# Designing a minibinder against the ribosomal silencing factor RsfS

RsfS is a bacterial protein that keeps the ribosomal subunits from joining, and our target comes from Chitinophagaceae.

Target sequence: MHKKETKKNKQQLLCDVIADAISEKKGEDILQIDLGEVLETVTDYFIICHAKSNTQVKAIAENIIEKVKQDTDQNPIYKEGLTAANWILIDYFDVVVHIFQKDARDFYQLEDLWGDQNTVRLNK

The site is a β-sheet face bearing Phe46, Tyr78, Trp87, Leu89 and Asp91. It is bordered by a helical stretch carrying Tyr108, Leu110 and Leu113, with Trp114 just beyond, and by a loop around Val42. The binder has 74 residues and docks mainly through its fourth helix, supported by the third.

Starting binder: MSVEEMFKEALEEIDEEIAEEVLEAFYELVETGTKEAFREVYDLTHEKVAEVDEEGDIPNLLYTLGKRAYQESQ

A model of the two together, with the target as the first chain:
Amino acid sequence: MHKKETKKNKQQLLCDVIADAISEKKGEDILQIDLGEVLETVTDYFIICHAKSNTQVKAIAENIIEKVKQDTDQNPIYKEGLTAANWILIDYFDVVVHIFQKDARDFYQLEDLWGDQNTVRLNK
Amino acid sequence: MSVEEMFKEALEEIDEEIAEEVLEAFYELVETGTKEAFREVYDLTHEKVAEVDEEGDIPNLLYTLGKRAYQESQ
């Protein structure tokens, strides 16, 4: 078993736990970007979603943190934006999660930083 | 617009002394590409920028751009 493949599988499991946690709280337009397809020297993922209200954005973020802790025993290395919940960022080192209120997602268009290639839309 | 230009634009609304400190850390990150340099950028975004931007959008943008610069240097 190659060490690189084992690390990739663990990262995919983390992404799956996060995506499920987002879906449980009705997060919308979940986009997963595999940075290894964009920046060949990294093995990171970005996950982006939105919700209609700041209350829902916060609920999604809290559910992510809870489920990732339960399923993988990991805590974020960085989190910000929880008070206003207009845009919450949660970093698990190899996976970064962005939870936006819809208007903030439209304003920042963060996913454009990596272009349209190598993206996986998990639900609409 | 480049990652550098976006980073500088995000700092335009931040107190000048804080913005200069964060920008210096960003340039060190771009020059060196080290985890330690990136950690300085995110420490400053969390400890100083987040205190003056209650919405948290600017810290998140700076963190995202800093992480992008770190990743590009690998």

Nothing here is measured: all structures and binding effects are model predictions. Each variant is built on and compared with the template, the best design so far. Replacements are always in the binder.

## Variant 1

Aspartate 15, a loop residue with no steady target contact, goes to proline. For this variant, the predicted affinity holds steady. Proline makes no lasting contact either, and the template is unchanged.

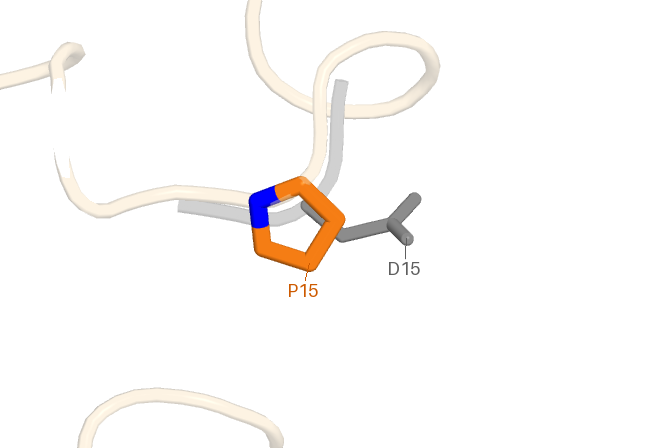
Aspartate 15 to proline, with the old side chain gray and the new one orange; target residues, blue elsewhere, are too distant to appear. These views use one predicted model apiece and draw its polar contacts as dashes; the text counts only contacts that most of the models share.

## Variant 2

Glutamate 54 goes to phenylalanine, tyrosine 63 to arginine and glutamine 71 to aspartate. Glu54 grazes target Ala84. Tyr63 lies against target Tyr78, Leu89 and Asp91, hydrogen-bonding to the last, while Gln71 touches target Val42 and hydrogen-bonds to Asp44.

The combination is predicted to be strongly unfavorable for binding, and no reliable pose emerges. Asp71 might repel target Asp44, but the three effects cannot be separated.

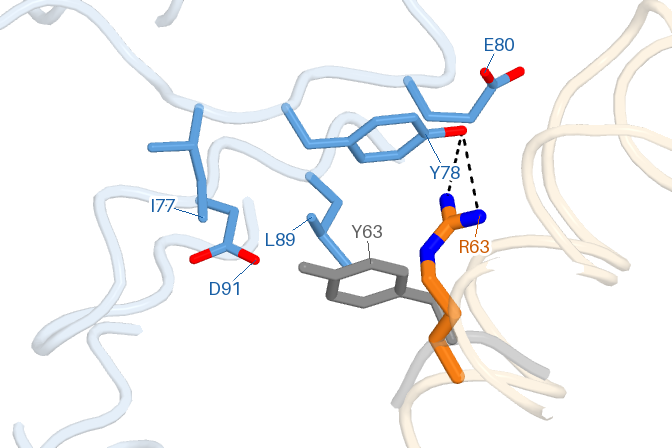
Tyrosine 63 to arginine, with target Tyr78, Leu89 and Asp91.

## Variant 3

Asparagine 60 goes to glycine. In the fourth helix, Asn60 nestles against target Glu80, Trp87 and Leu89 and hydrogen-bonds to the Trp87 backbone.

Introducing glycine sharply lowers the predicted affinity, leaving the docking uncertain. The likely cost is the lost hydrogen bond and packing, perhaps with a less stable helix.

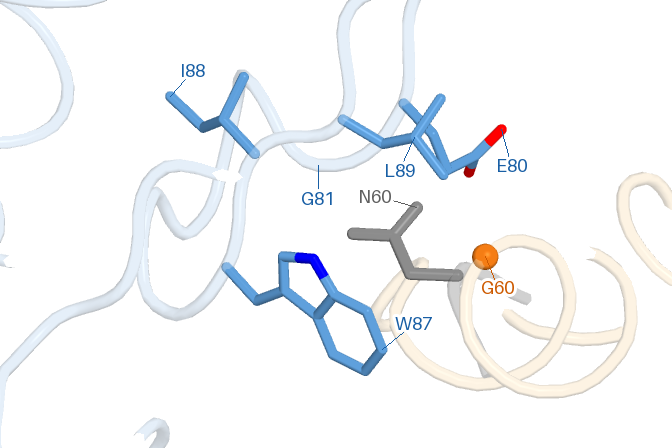
Asparagine 60 to glycine, with target Glu80, Trp87 and Leu89.

## Variant 4

Glutamate 55 goes to glutamine, leucine 61 to lysine and leucine 65 to threonine. Glu55 brushes target Gly81 and Ala84, Leu61 rests on target Trp87, and Leu65 on target Leu113.

Modelled with the target, this variant appears to be a weaker binder. Gln55 and Lys61 keep the old contacts, but Thr65 loses its partner. Some packing appears elsewhere, while the Lys67 salt bridge to target Asp91 and the Gln71 hydrogen bond disappear. Trading two leucines for polar residues may be part of the cost.

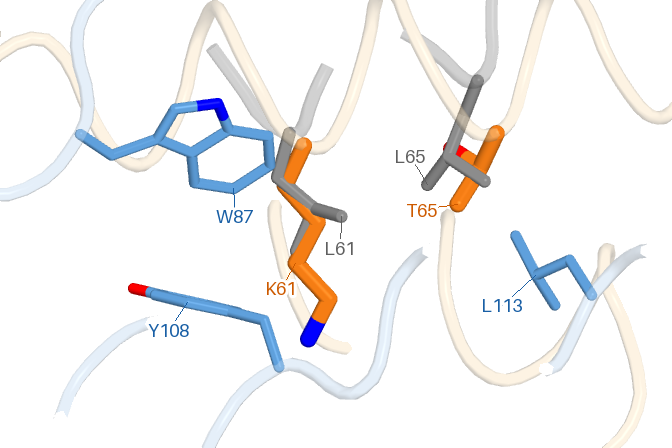
Leucine 61 to lysine and leucine 65 to threonine, with target Trp87, Tyr108 and Leu113.

## Variant 5

Leucine 65, which touches target Leu113, goes to tryptophan. If you make this replacement, predicted binding stays put. The indole keeps that contact and binder Leu61 picks up target Tyr108, so there seems to be room for bulk but little reward. The starting design remains the template.

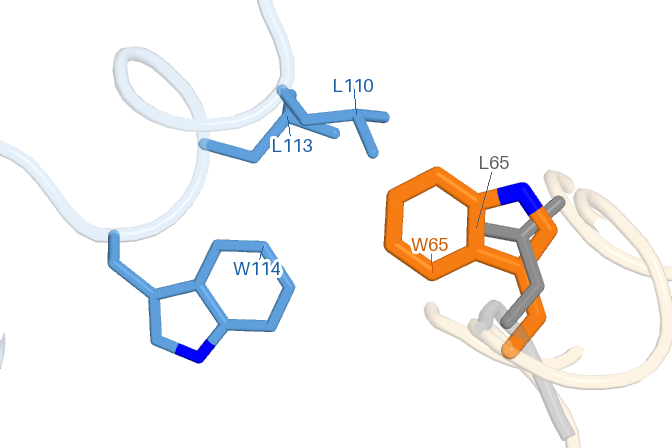
Leucine 65 to tryptophan, with target Leu110, Leu113 and Trp114.

## Variant 6

Aspartate 57 goes to glycine, asparagine 60 to phenylalanine and glutamate 72 to tyrosine. Asp57 hydrogen-bonds to target Asn86 and Tyr108 and leans on Trp87. Asn60 holds the target's Trp87 backbone, and Glu72 touches target Leu39.

For this variant, the computed affinity declines steeply, with no dependable pose. Removing two neighboring hydrogen-bonding side chains is a plausible cause, though neither is tested separately here.

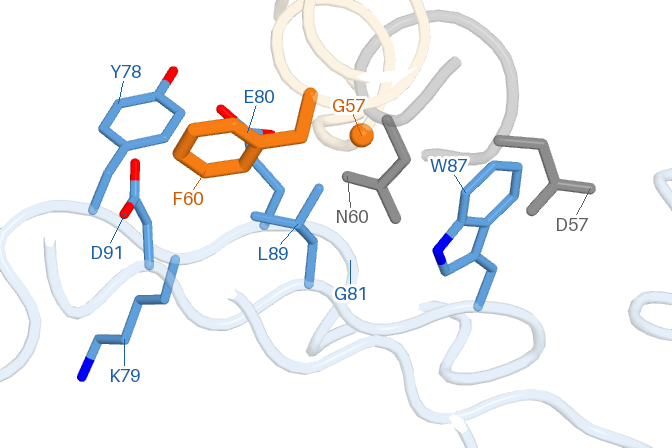
Asparagine 60 to phenylalanine and aspartate 57 to glycine, with target Glu80, Trp87 and Leu89.

## Variant 7

Asparagine 60, the partner of the target's Trp87 backbone, goes to tyrosine. This is predicted to be highly unfavorable, and the complex cannot be placed with confidence. Since glycine and both aromatic variants fare badly, the position probably needs a compact polar group able to reach the strand.

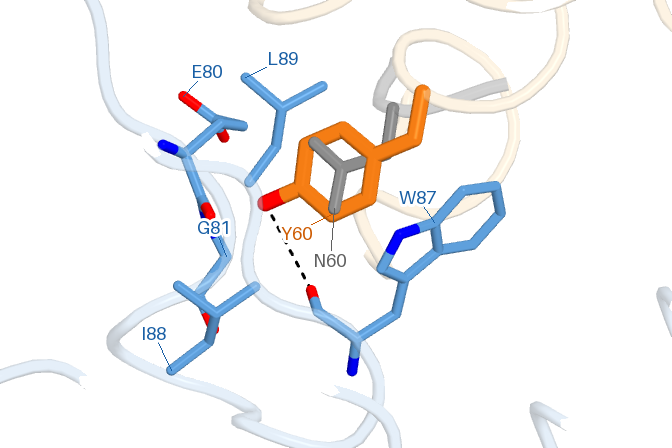
Asparagine 60 to tyrosine, with target Glu80, Trp87 and Leu89.

## Variant 8

Tyrosine 63 goes to glutamine. Its ring lies against target Tyr78, Leu89 and Asp91, with a hydrogen bond to Asp91.

Introducing glutamine greatly raises the predicted affinity, and this becomes the template. Gln63 retains the Leu89 contact and the hydrogen bond, and the pose shifts. Binder Tyr42 now also bonds to target Asp91, Leu61 reaches target Tyr108, and Thr64 meets target Phe46. Contacts with target Phe93 and Leu113 are lost, as is a hydrogen bond to Glu80. The slimmer side chain may let the helix settle into a better position.

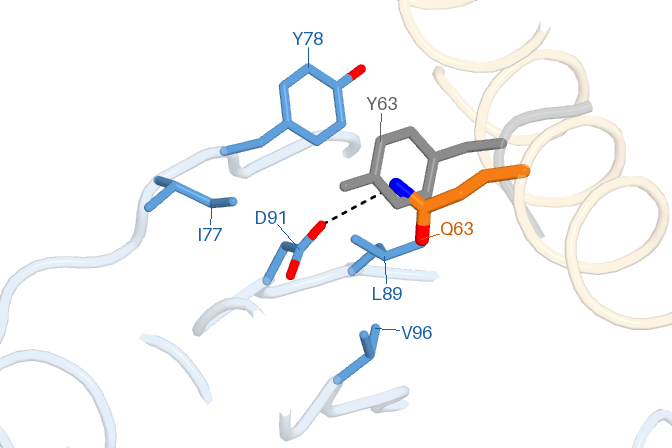
Tyrosine 63 to glutamine, with target Tyr78, Leu89 and Asp91.

## Variant 9

Threonine 64, which sits among target Phe46, Leu110 and Trp114, goes to valine. In the modelled complex, this variant looks like a stronger binder, and it is carried forward. Valine keeps all three contacts and adds target Trp87. Exchanging a hydroxyl for a methyl preserves the shape and probably suits this hydrophobic pocket better.

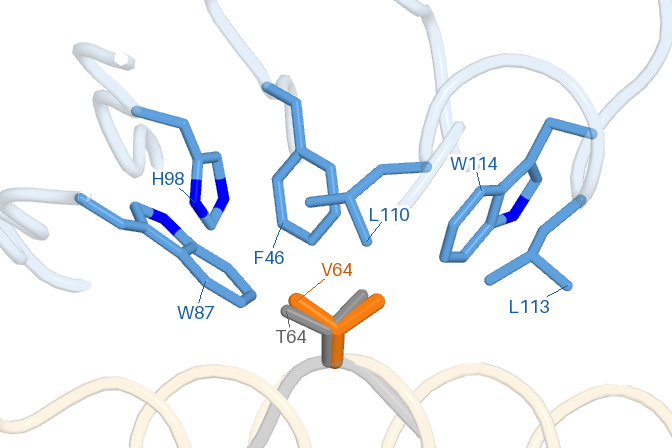
Threonine 64 to valine, with target Phe46, Trp87, Leu110 and Trp114.

## Variant 10

Arginine 68, lying against target Trp114, goes to tryptophan. If you make this change, predicted binding goes down a long way. The new ring touches target Leu113 as well as Trp114, but binder Val64 loses its own Trp114 contact. A rigid indole may disturb packing that the flexible arginine allows.

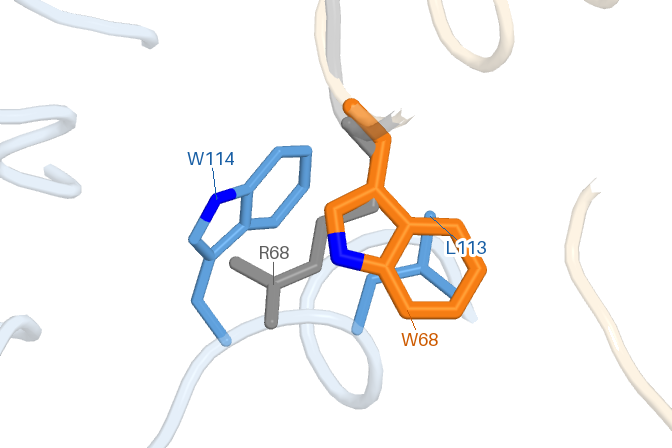
Arginine 68 to tryptophan, with target Leu113 and Trp114.

## Variant 11

Lysine 35 goes to valine, histidine 46 to phenylalanine and valine 64 to isoleucine. Lys35 touches target Leu39, His46 packs against and hydrogen-bonds to target Tyr78, and Val64 occupies the hydrophobic pocket.

For this variant, the predicted affinity falls heavily and no trustworthy pose is found. Phenylalanine cannot make the histidine's hydrogen bond, and isoleucine may overfill the pocket, but neither explanation is isolated.

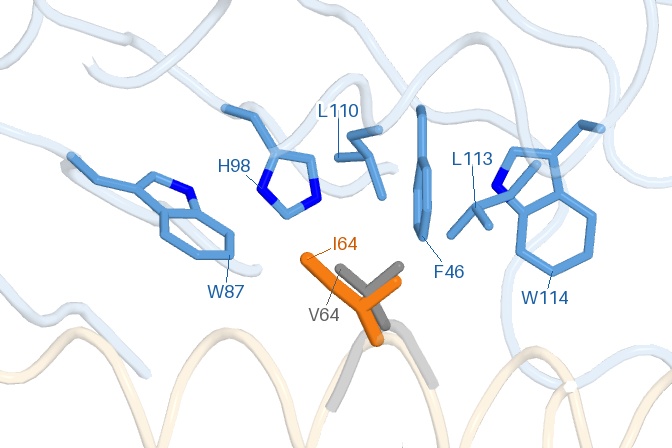
Valine 64 to isoleucine, with target Phe46, Trp87, Leu110 and Trp114.

## Variant 12

Threonine 45 goes to valine, glutamine 63 to tyrosine and lysine 67 to valine. Thr45 has no steady target contact, Gln63 touches target Leu89 and bonds to Asp91, and Lys67 rests on target Phe46.

The set is predicted to be favorable for binding and becomes the template. Val45 stays off the interface. Tyr63 now lies against target Phe46, Leu89 and Val96, a different setting from its original one. Val67 touches target Val42 and Phe46, and binder Phe38 and Tyr70 move their contacts onto Val42. The smaller residue at 67 may make room for the returning ring, although the gain belongs to the group.

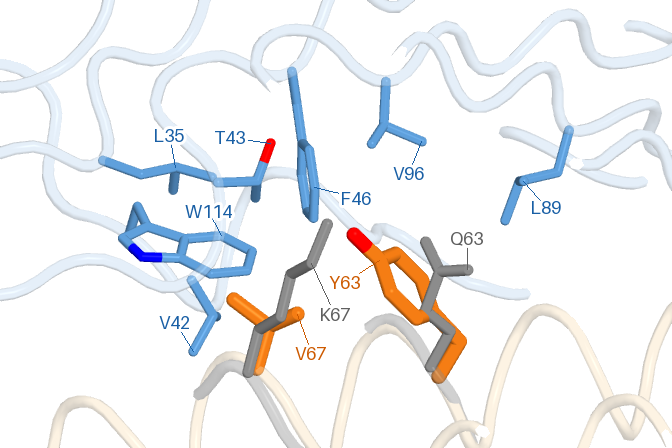
Glutamine 63 to tyrosine and lysine 67 to valine, with target Val42, Phe46, Leu89 and Val96.

## Variant 13

Valine 30, in the second helix and clear of the target, goes to isoleucine. Introducing it leaves the predicted affinity about the same. Isoleucine also stays off the interface, and it is not kept.

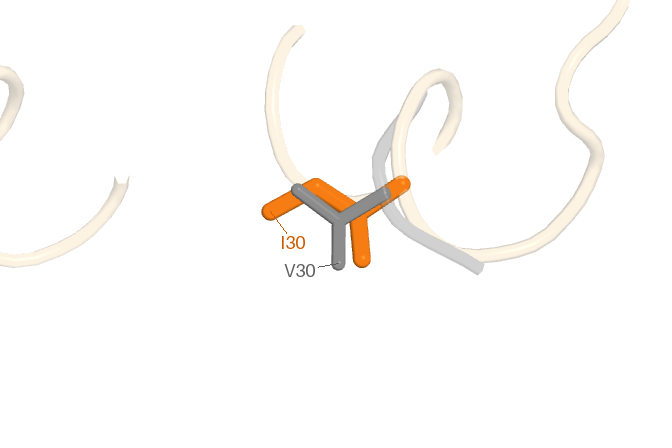
Valine 30 to isoleucine, with no target residue near enough to draw.

## Variant 14

Valine 67, in contact with target Val42 and Phe46, goes to tryptophan. As modelled, this variant is a much weaker binder. The indole reaches target Leu35, Leu39 and Phe46, but binder positions 38, 67 and 70 all lose Val42, and His46 loses its bond to target Tyr78. The bulk seems to displace the target loop.

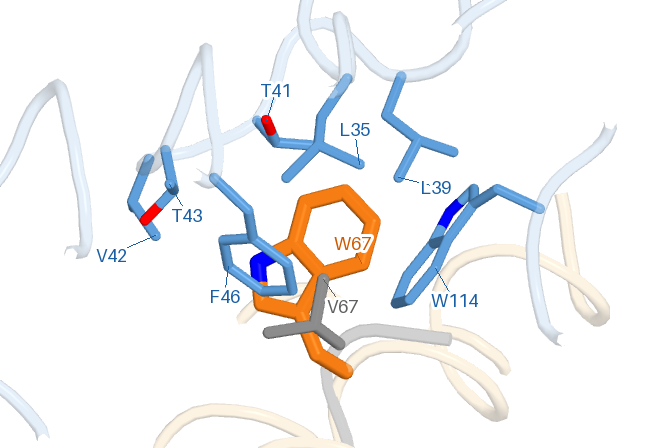
Valine 67 to tryptophan, with target Leu35, Leu39, Val42 and Phe46.

## Variant 15

Glutamine 74, the binder's last residue, goes to asparagine; it touches target Val38. If you shorten it this way, expected binding hardly moves. The contact survives and binder Arg68 picks up target Leu113, but the template stays.

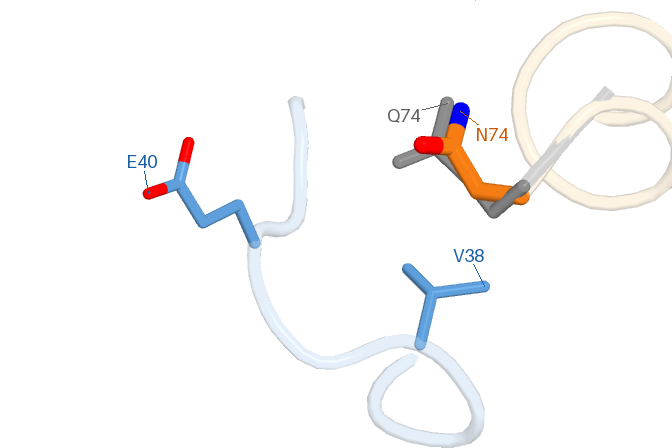
Glutamine 74 to asparagine, with target Val38 and Glu40.

## Variant 16

Aspartate 57 goes to glutamate, leucine 61 to tyrosine and leucine 65 to phenylalanine. Asp57 bonds to target Asn86 and Tyr108, Leu61 covers target Trp87 and Tyr108, and Leu65 only skims target Leu113.

For this variant, the predicted affinity drops substantially. Glu57 loses both hydrogen bonds, Tyr61 keeps the leucine's partners, and Phe65 makes no steady contact. The pose shifts, breaking binder Tyr42 from target Asp91 and binder His46 from target Tyr78. Together, the three larger side chains may push the helix out of register.

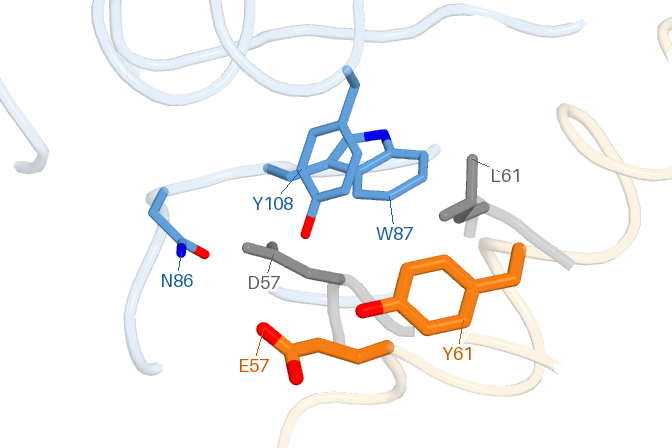
Aspartate 57 to glutamate and leucine 61 to tyrosine, with target Asn86, Trp87 and Tyr108.

## What this target wants from a binder

The best design is variant 12, predicted to bind far better than the start and with a confidently modelled interface. Its net replacements are threonine 45, threonine 64 and lysine 67, each to valine.

Final binder: MSVEEMFKEALEEIDEEIAEEVLEAFYELVETGTKEAFREVYDLVHEKVAEVDEEGDIPNLLYVLGVRAYQESQ

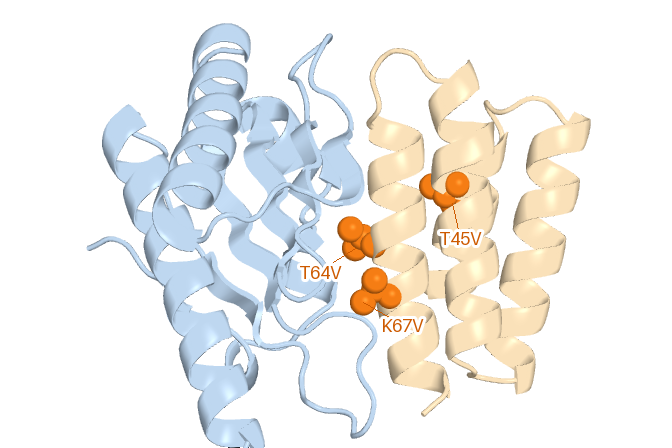
The final complex, with the target pale blue, the binder pale orange and side chains that differ from the start as orange spheres.

The predictions favor short polar side chains early in the fourth helix: Asn60 for the target's Trp87 backbone and, less directly tested, Asp57 for target Asn86 and Tyr108. Binder Tyr42 and His46 add hydrogen bonds to target Asp91 and Tyr78.

Further along, they favor compact hydrophobic residues: Leu61 over target Trp87 and Tyr108, Val64 in the pocket beside target Phe46, and Val67 against target Val42. Position 63 depends on context, with glutamine preferred in the starting background and tyrosine doing well alongside Val45 and Val67. Arg68 suits the edge, lying on target Trp114 and forming a salt bridge with Glu37 in the final model.

The models argue against glycine or aromatics at 60, tryptophan at 67 or 68, and enlarging 57, 61 and 65 together. The single replacements tried at 15, 30, 65 and 74 make little predicted difference.